Scientist: Let's start from two sequences. The target is an AraC-type arabinose-binding/dimerisation domain-containing protein from an archaeon, possibly one domain of a longer chain.
Target sequence: MLVKKEKRTEKKIADGCIVWEYPLGNESLDFALTKIDGRFPESGKTMNKVCQELYYIISGKGTIYIDEKEIGLNEGDLFLIEPLKKYHVIDENLIMALPTSPAWYPEQQELFDE
The binder is a nanobody, numbered here straight along its chain.
Starting nanobody: QVQLQESGGGLVQAGGSLRLSCAASGSTSSIVFMGWYRQAPGKLRELVAAINNRGDIYYADSVKGRFTISRDNAKNTVYLQMNSLKAEDTAVYYCNALTRLGKRAYDYWGQGTQVTVSS

Here is the predicted structure of the unmutated complex.
Amino acid sequence: MLVKKEKRTEKKIADGCIVWEYPLGNESLDFALTKIDGRFPESGKTMNKVCQELYYIISGKGTIYIDEKEIGLNEGDLFLIEPLKKYHVIDENLIMALPTSPAWYPEQQELFDE
Amino acid sequence: QVQLQESGGGLVQAGGSLRLSCAASGSTSSIVFMGWYRQAPGKLRELVAAINNRGDIYYADSVKGRFTISRDNAKNTVYLQMNSLKAEDTAVYYCNALTRLGKRAYDYWGQGTQVTVSS
Repeated sequence: MLVKKEKRTEKKIADGCIVWEYPLGNESLDFALTKIDGRFPESGKTMNKVCQELYYIISGKGTIYIDEKEIGLNEGDLFLIEPLKKYHVIDENLIMALPTSPAWYPEQQELFDE
Repeated sequence: QVQLQESGGGLVQAGGSLRLSCAASGSTSSIVFMGWYRQAPGKLRELVAAINNRGDIYYADSVKGRFTISRDNAKNTVYLQMNSLKAEDTAVYYCNALTRLGKRAYDYWGQGTQVTVSS
């Protein structure tokens, strides 16, 4: 299966933050590309209830705060975000590939005010 | 459709224990996550403990080491063992189940069970 670049969908998820979703039509696997500059989420923290999510750093820098750890993310790095771990990210013009398993959906995301 | 039946709440002295149960019935094979949320008066609802269909487990920082979530798959039931209870644990506790079938996902909620911790 090929998904051409022109068939991806663009979503603005915050000011300066864009996600490009590649429609695979597959419940077990998903892929998106994202550009983030700043904090994600804008306030508080987030968590996947079900999905394993990869951050593959294409360009830029980031820092992920997860499991009371501060972890630097640089170009070419791969980081696995496990389900049921609260996190936030501070990004400096970050472009990433975001594979997930199973396919990502909004209902599986939890938001926290802190 | 999923129905959730909660039990095990009540009044307990600080330092005591309670065990909450949530039995799921109906289309339970579609459940991918079960969690306990709580809401105290004047506060937002918060996720306290959860387990997903992979067996990953979450605890809120305020309950780590005191609360234990477990699951009996044969009974489609999750339990929350609450030890060393504190006054700040006083809340209505809600069972939640997240279901996924194809592209459709739904949250189901129990009616809530009151937990009151006296000093």
Where do they meet?

Colleague: On the target, the site combines strand residues Met47, Gln52, Glu110 and Phe112 with loop residues such as Lys49, Val50, Pro83, Leu84 and Tyr105, plus Glu107 and Gln108 from a helix. It is a greasy surface edged with charge. On the nanobody, CDR1 brings Val32 and Phe33, CDR2 brings Asn52, Arg54, Asp56 and Tyr58, and CDR3 brings Leu98, Arg100 and Ala105. Framework residues Tyr37 and Leu47 also take part. All structures and effects here are computed from modelled interfaces; none is measured in the laboratory.

Scientist: The starting nanobody is the reference, then. The first candidate is R54G, in CDR2, which replaces a long, positively charged side chain with none at all. What happens?

Colleague: Predicted binding is weaker, so the reference stays. The nanobody's Arg54 lies against the target's Gln52 and forms a salt bridge with its Glu82. Gly54 has no lasting contact, and the modelled binding pose changes. The likely reason is that glycine offers neither charge nor reach.

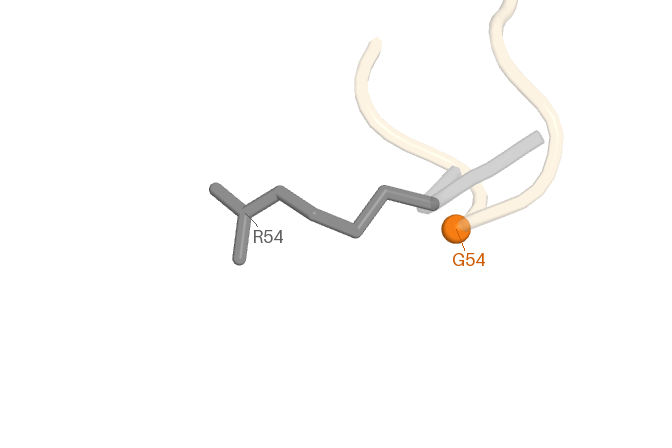
Close-up of R54G, with the old binder laid onto the new pose, the old side chain gray, the new one orange and the target's residues blue, though none is close enough to be drawn. In every panel, a dashed line is a polar contact in that particular model; the text counts only contacts that most of the models share.

Scientist: Next is Y58W, also in CDR2. One large aromatic side chain replaces another.

Colleague: It makes practically no difference to predicted binding, and the swap is not carried forward. Tyr58 rests on the target's Met47, Leu84, Lys86 and Phe112. Trp58 keeps all of these but Lys86. Elsewhere, Arg54 gains a contact with the target's Pro83, while Leu47 loses Phe112 and Asp56 loses Pro83. Presumably either ring is broad and greasy enough for this patch.

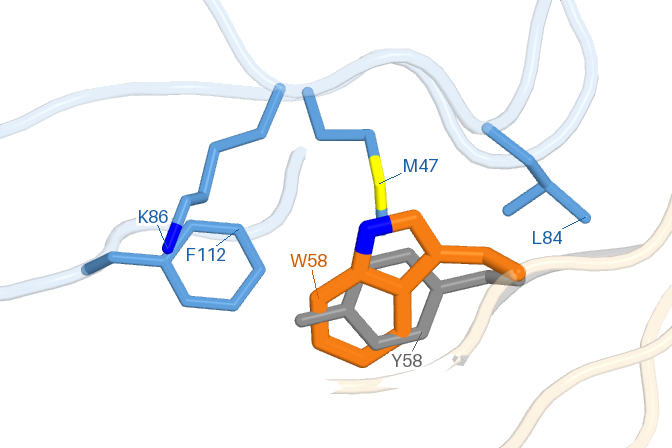
Close-up of Y58W with the target's Met47, Leu84, Lys86 and Phe112.

Scientist: What about F33L in CDR1? The side chain stays hydrophobic but loses its aromatic ring.

Colleague: This candidate underperforms badly in silico, and Phe33 stays. In the reference, Phe33 sits against the target's Lys49 and Leu84. Leu33 makes only slight contact with Lys12 and Ile13 in a shifted pose. Tyr37 also loses its hydrogen bond and packing to the target's Glu110, and Leu47 loses Phe112. Leucine is probably too small to fill the place of the ring.

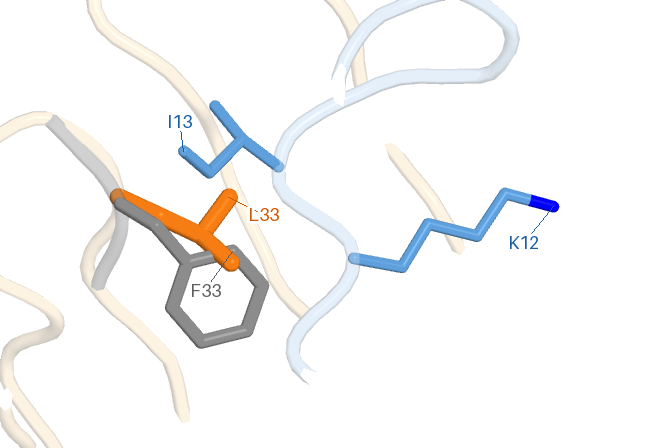
Close-up of F33L, with the old binder laid onto the new pose, and the target's Lys12 and Ile13.

Scientist: N52Y puts a bulky aromatic side chain where CDR2 has a compact, polar one. How does that candidate do?

Colleague: It is predicted to destabilize the complex severely, so the reference is unchanged. The side chain of Asn52 hydrogen-bonds to the backbone of the target's Lys49 and also touches Leu84. Tyr52 gives up both and packs against Ile13 in a different pose. Its size is the likely problem, since a ring cannot easily occupy the space of an asparagine.

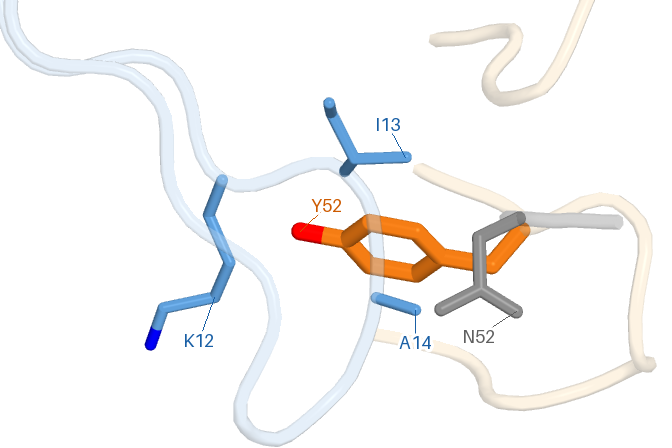
Close-up of N52Y, with the old binder laid onto the new pose, and the target's Lys12, Ile13 and Ala14.

Scientist: Back to position 58 with Y58D, a small, negatively charged side chain in place of the tyrosine.

Colleague: Predicted binding is weaker, and Tyr58 remains. The four target contacts of the tyrosine disappear, Asp58 makes no steady ones of its own, and the pose differs. A short, charged group is a poor match for a surface containing Met47, Leu84 and Phe112, which plausibly accounts for the loss.

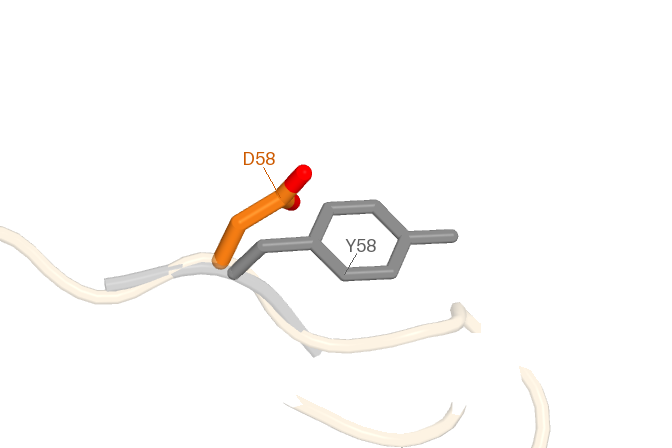
Close-up of Y58D, with the old binder laid onto the new pose; no target residue is close enough to be drawn.

Scientist: The next candidate combines three swaps: A50L + R54N in CDR2 and R100Y in CDR3.

Colleague: Taken together, they leave predicted binding about level with the reference, which is kept. The pose is different. Leu50 loses the slight touch Ala50 had on the target's Leu84, and Asn54 loses the contacts of Arg54 with Gln52 and Glu82. Arg100 had packed on the target's Tyr105, whereas Tyr100 reaches Ile13, Val19, Ile36 and Phe40. That greasy contact may offset the losses, but the separate contributions are unknown.

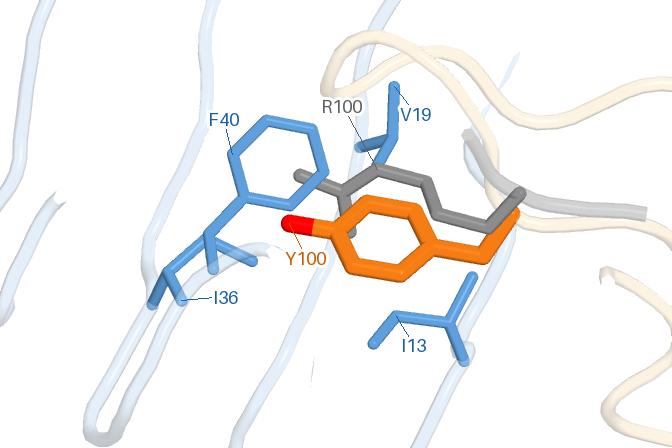
Close-up of R100Y, with the old binder laid onto the new pose, and the target's Ile13, Val19, Ile36 and Phe40.

Scientist: Another triple: F33P in CDR1 with R54S + D56T in CDR2.

Colleague: In silico it falls far below the reference and is dropped. None of the three new side chains holds a steady target contact. Gone are Phe33 on Lys49 and Leu84, Arg54 on Gln52 and Glu82, and Asp56 on Pro83 and Leu84. The pose shifts, and the contacts of Leu47 with Phe112 and of Asn52 with the Lys49 backbone go too. Losing so much side chain at once probably hurts, though the blame cannot be divided.

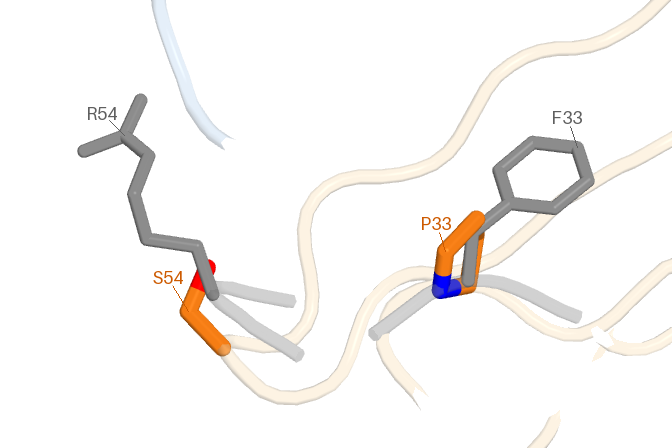
Close-up of F33P and R54S, with the old binder laid onto the new pose; no target residue is close enough to be drawn.

Scientist: V32I is much gentler, adding a single carbon to a hydrophobic CDR1 residue.

Colleague: Even so, weaker binding is predicted, and Val32 stays. Ile32 still packs on the target's Val50, as valine did. The losses lie nearby: Leu47 no longer meets Phe112, and both Asn52 and Asp56 come away from Leu84. The extra bulk may disturb a close fit.

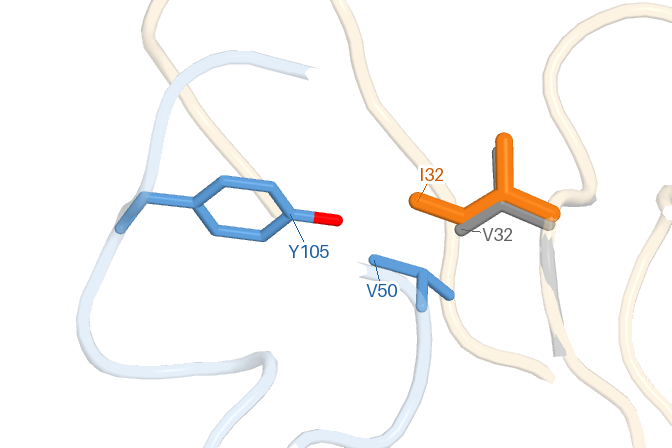
Close-up of V32I with the target's Val50 and Tyr105.

Scientist: Now T28I in CDR1, Y58A in CDR2 and K103L in CDR3, all in one candidate.

Colleague: The combination is predicted to be far worse for the complex, and the reference stands. Tyr58 had its broad packing, Lys103 only brushed the target's Glu27, and Thr28 had no steady contact. The model does not place the new side chains reliably, so their contacts cannot be read. Shrinking Tyr58 to alanine would fit the result, but nothing here isolates it.

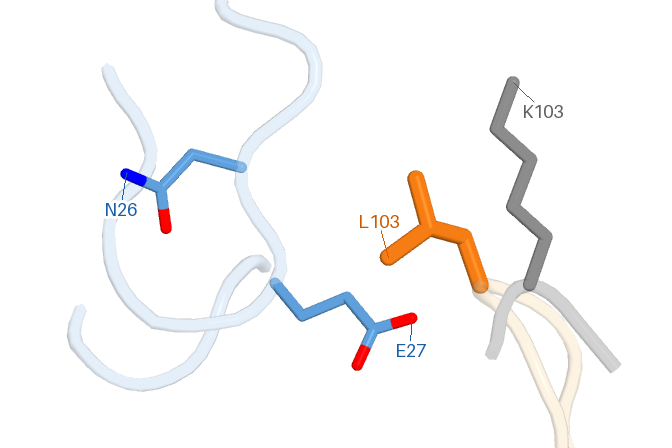
Close-up of K103L, with the variant laid onto the earlier design's pose, and the target's Asn26 and Glu27.

Scientist: M34V is at a CDR1 position that does not touch the target. Does it matter?

Colleague: It does: predicted binding is stronger, and M34V joins the reference. The contacts do not explain why. Neither Met34 nor Val34 steadily meets the target, Tyr37 loses its hydrogen bond to Lys49, Leu47 loses Phe112, and Asp56 now sits near the like-charged Glu82. An indirect effect within the nanobody is possible, but the contacts do not show one.

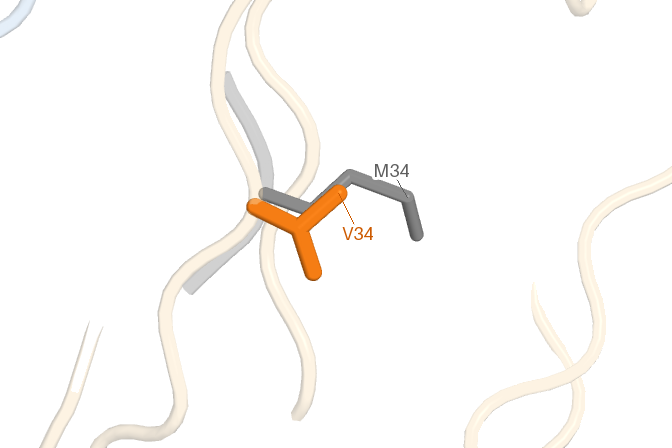
Close-up of M34V; no target residue is close enough to be drawn.

Scientist: With Val34 in place, consider R100N in CDR3, which trades a long, charged side chain for a short, neutral one.

Colleague: That candidate comes out far weaker in the predictions, so Arg100 is retained. Arg100 packs on the target's Tyr105, while Asn100 hardly reaches it, and the pose shifts. Lost length is the simplest explanation.

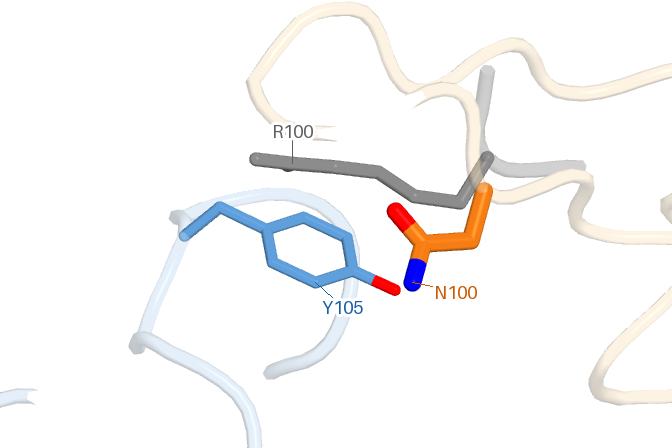
Close-up of R100N with the target's Tyr105.

Scientist: A50S in CDR2 changes a small side chain into another small one, this time polar.

Colleague: The complex is predicted to be strongly destabilized, and the reference keeps Ala50. Alanine only grazed the target's Leu84, and Ser50 has no steady contact. The pose shifts and Asn52 loses Leu84, although Asp56 also moves out of its unfavorable closeness to Glu82. Added polarity may suit this spot poorly, but the contacts explain so large a drop only in part.

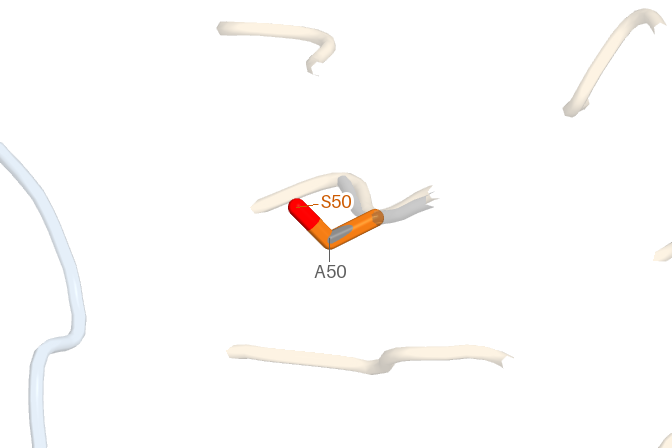
Close-up of A50S, with the old binder laid onto the new pose; no target residue is close enough to be drawn.

Scientist: What does I57L in CDR2 do together with G102S + Y106T in CDR3?

Colleague: The trio outperforms the reference in silico, and all three swaps are carried forward. Direct contacts hardly change: Leu57 grazes the target's Leu84 as Ile57 did, Ser102 grazes Glu27 as Gly102 did, and position 106 stays out of steady contact. Asp56 is no longer close to Glu82, so eased charge repulsion may contribute. No single swap can claim the gain.

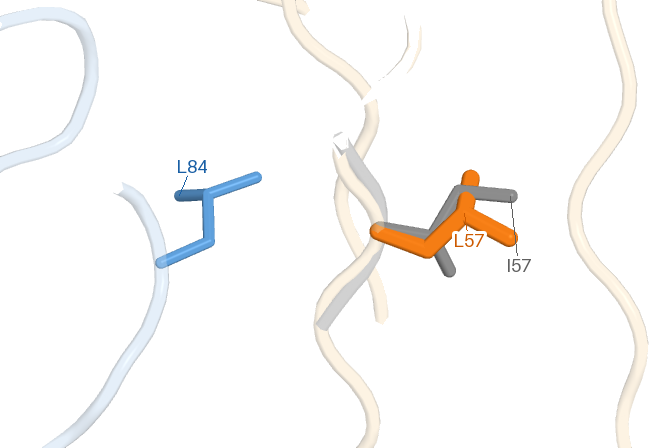
Close-up of I57L with the target's Leu84.

Scientist: Then D56E in CDR2 keeps the negative charge but lengthens the side chain.

Colleague: It does far worse than the reference by prediction, and Asp56 is kept. Asp56 packs on the target's Pro83 and Leu84. Glu56 holds Pro83 but loses Leu84, and it comes close to the like-charged Glu82, while Arg54 loses its salt bridge to that same residue. The longer acid probably brings unwelcome repulsion.

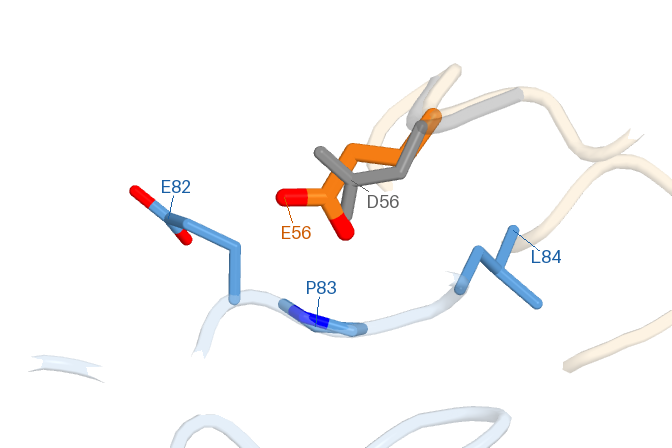
Close-up of D56E with the target's Glu82, Pro83 and Leu84.

Scientist: And D56N, which is nearly the same size but carries no charge?

Colleague: Here predicted binding is stronger, so Asn56 enters the reference. It packs on the target's Pro83 and Leu84 just as Asp56 did. Arg54 loses its salt bridge with Glu82, yet the candidate still improves. Removing a negative charge near that glutamate is a reasonable explanation.

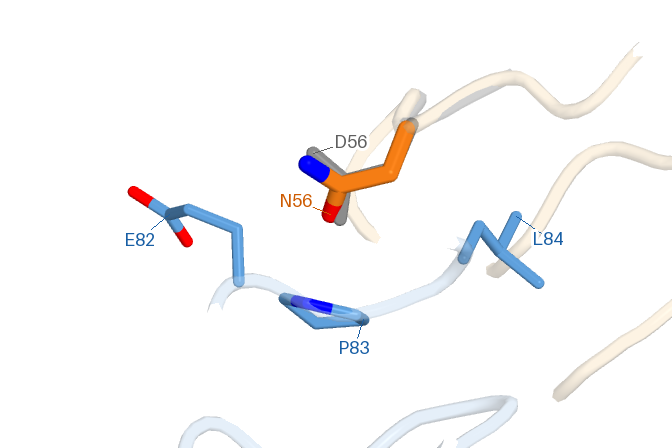
Close-up of D56N with the target's Glu82, Pro83 and Leu84.

Scientist: Try F33D in CDR1, N56H in CDR2 and R100H in CDR3 as one candidate.

Colleague: Together they are expected to weaken binding greatly, and none is adopted. Asp33 has no steady contact where Phe33 met Lys49 and Leu84. His56 barely meets Asp15 instead of packing on Pro83 and Leu84. His100 leaves Tyr105 for Ile13 and Phe40, and the pose is different. Replacing a greasy ring with an acid at position 33 is a plausible fault, but the three effects cannot be separated.

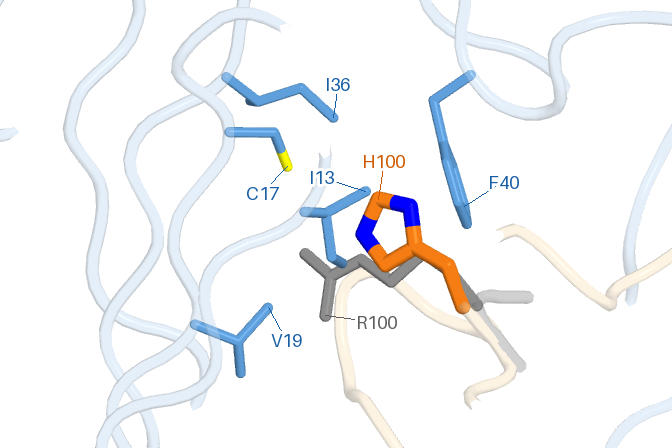
Close-up of R100H, with the old binder laid onto the new pose, and the target's Ile13, Cys17, Val19, Ile36 and Phe40.

Scientist: A105V slightly enlarges a small hydrophobic residue in CDR3. What is its effect?

Colleague: Predicted binding barely moves, and Ala105 stays in the reference. Val105 packs on the target's Tyr105 and Glu107, as alanine does. Nearby, Ser102 gains a hydrogen bond to Glu27, while Lys103 loses its backbone hydrogen bond and packing to the same residue. These changes may roughly cancel.

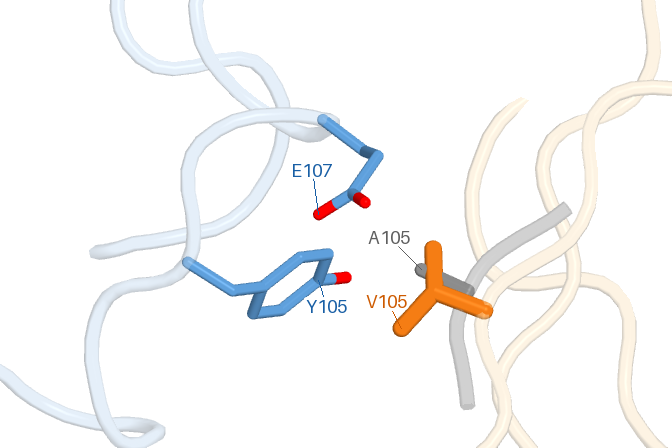
Close-up of A105V with the target's Tyr105 and Glu107.

Scientist: Which design is the overall best, and how does it compare with the start?

Colleague: It is the reference carrying M34V + D56N + I57L + G102S + Y106T, and its predicted binding is much stronger than that of the starting nanobody.
Final nanobody: QVQLQESGGGLVQAGGSLRLSCAASGSTSSIVFVGWYRQAPGKLRELVAAINNRGNLYYADSVKGRFTISRDNAKNTVYLQMNSLKAEDTAVYYCNALTRLSKRATDYWGQGTQVTVSS

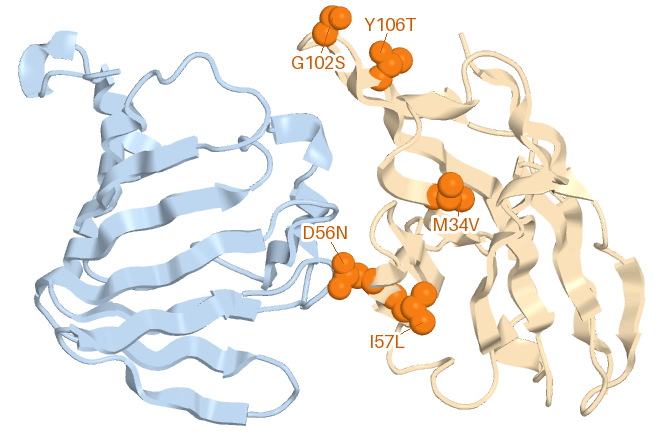
The whole final complex, with the target pale blue, the binder pale orange and the side chains that differ from the start shown as orange spheres.

Scientist: So what does this target want from a binder?

Colleague: The predictions favor a greasy core. Position 58 needs a large aromatic: tyrosine and tryptophan serve equally well against the target's Met47, Leu84 and Phe112, while aspartate does not. Position 33 favors phenylalanine over leucine, and the combinations with proline or aspartate there also fare badly. Val32 is better left alone, since even isoleucine costs something.

Around that core, fit and polarity matter. Asn52 suits its place, holding the Lys49 backbone and Leu84, and tyrosine is too disruptive. At position 56, a compact, neutral asparagine is favored, whereas the longer, acidic glutamate near the target's Glu82 is best avoided. Position 50 tolerates serine poorly.

For Arg54, glycine is unfavorable, but the salt bridge to Glu82 is not essential, because the best design lacks it and uses a hydrogen bond to Gln52 instead. Arg100 is favored over asparagine for reaching the target's Tyr105. Tyrosine there appears only in a neutral combination, so its own value stays open. At position 105, alanine and valine look interchangeable.

Finally, residues away from the interface deserve attention too. M34V helps by prediction without touching the target, for reasons the contacts leave unexplained, and the gain from I57L + G102S + Y106T belongs to the group until each swap is tested alone.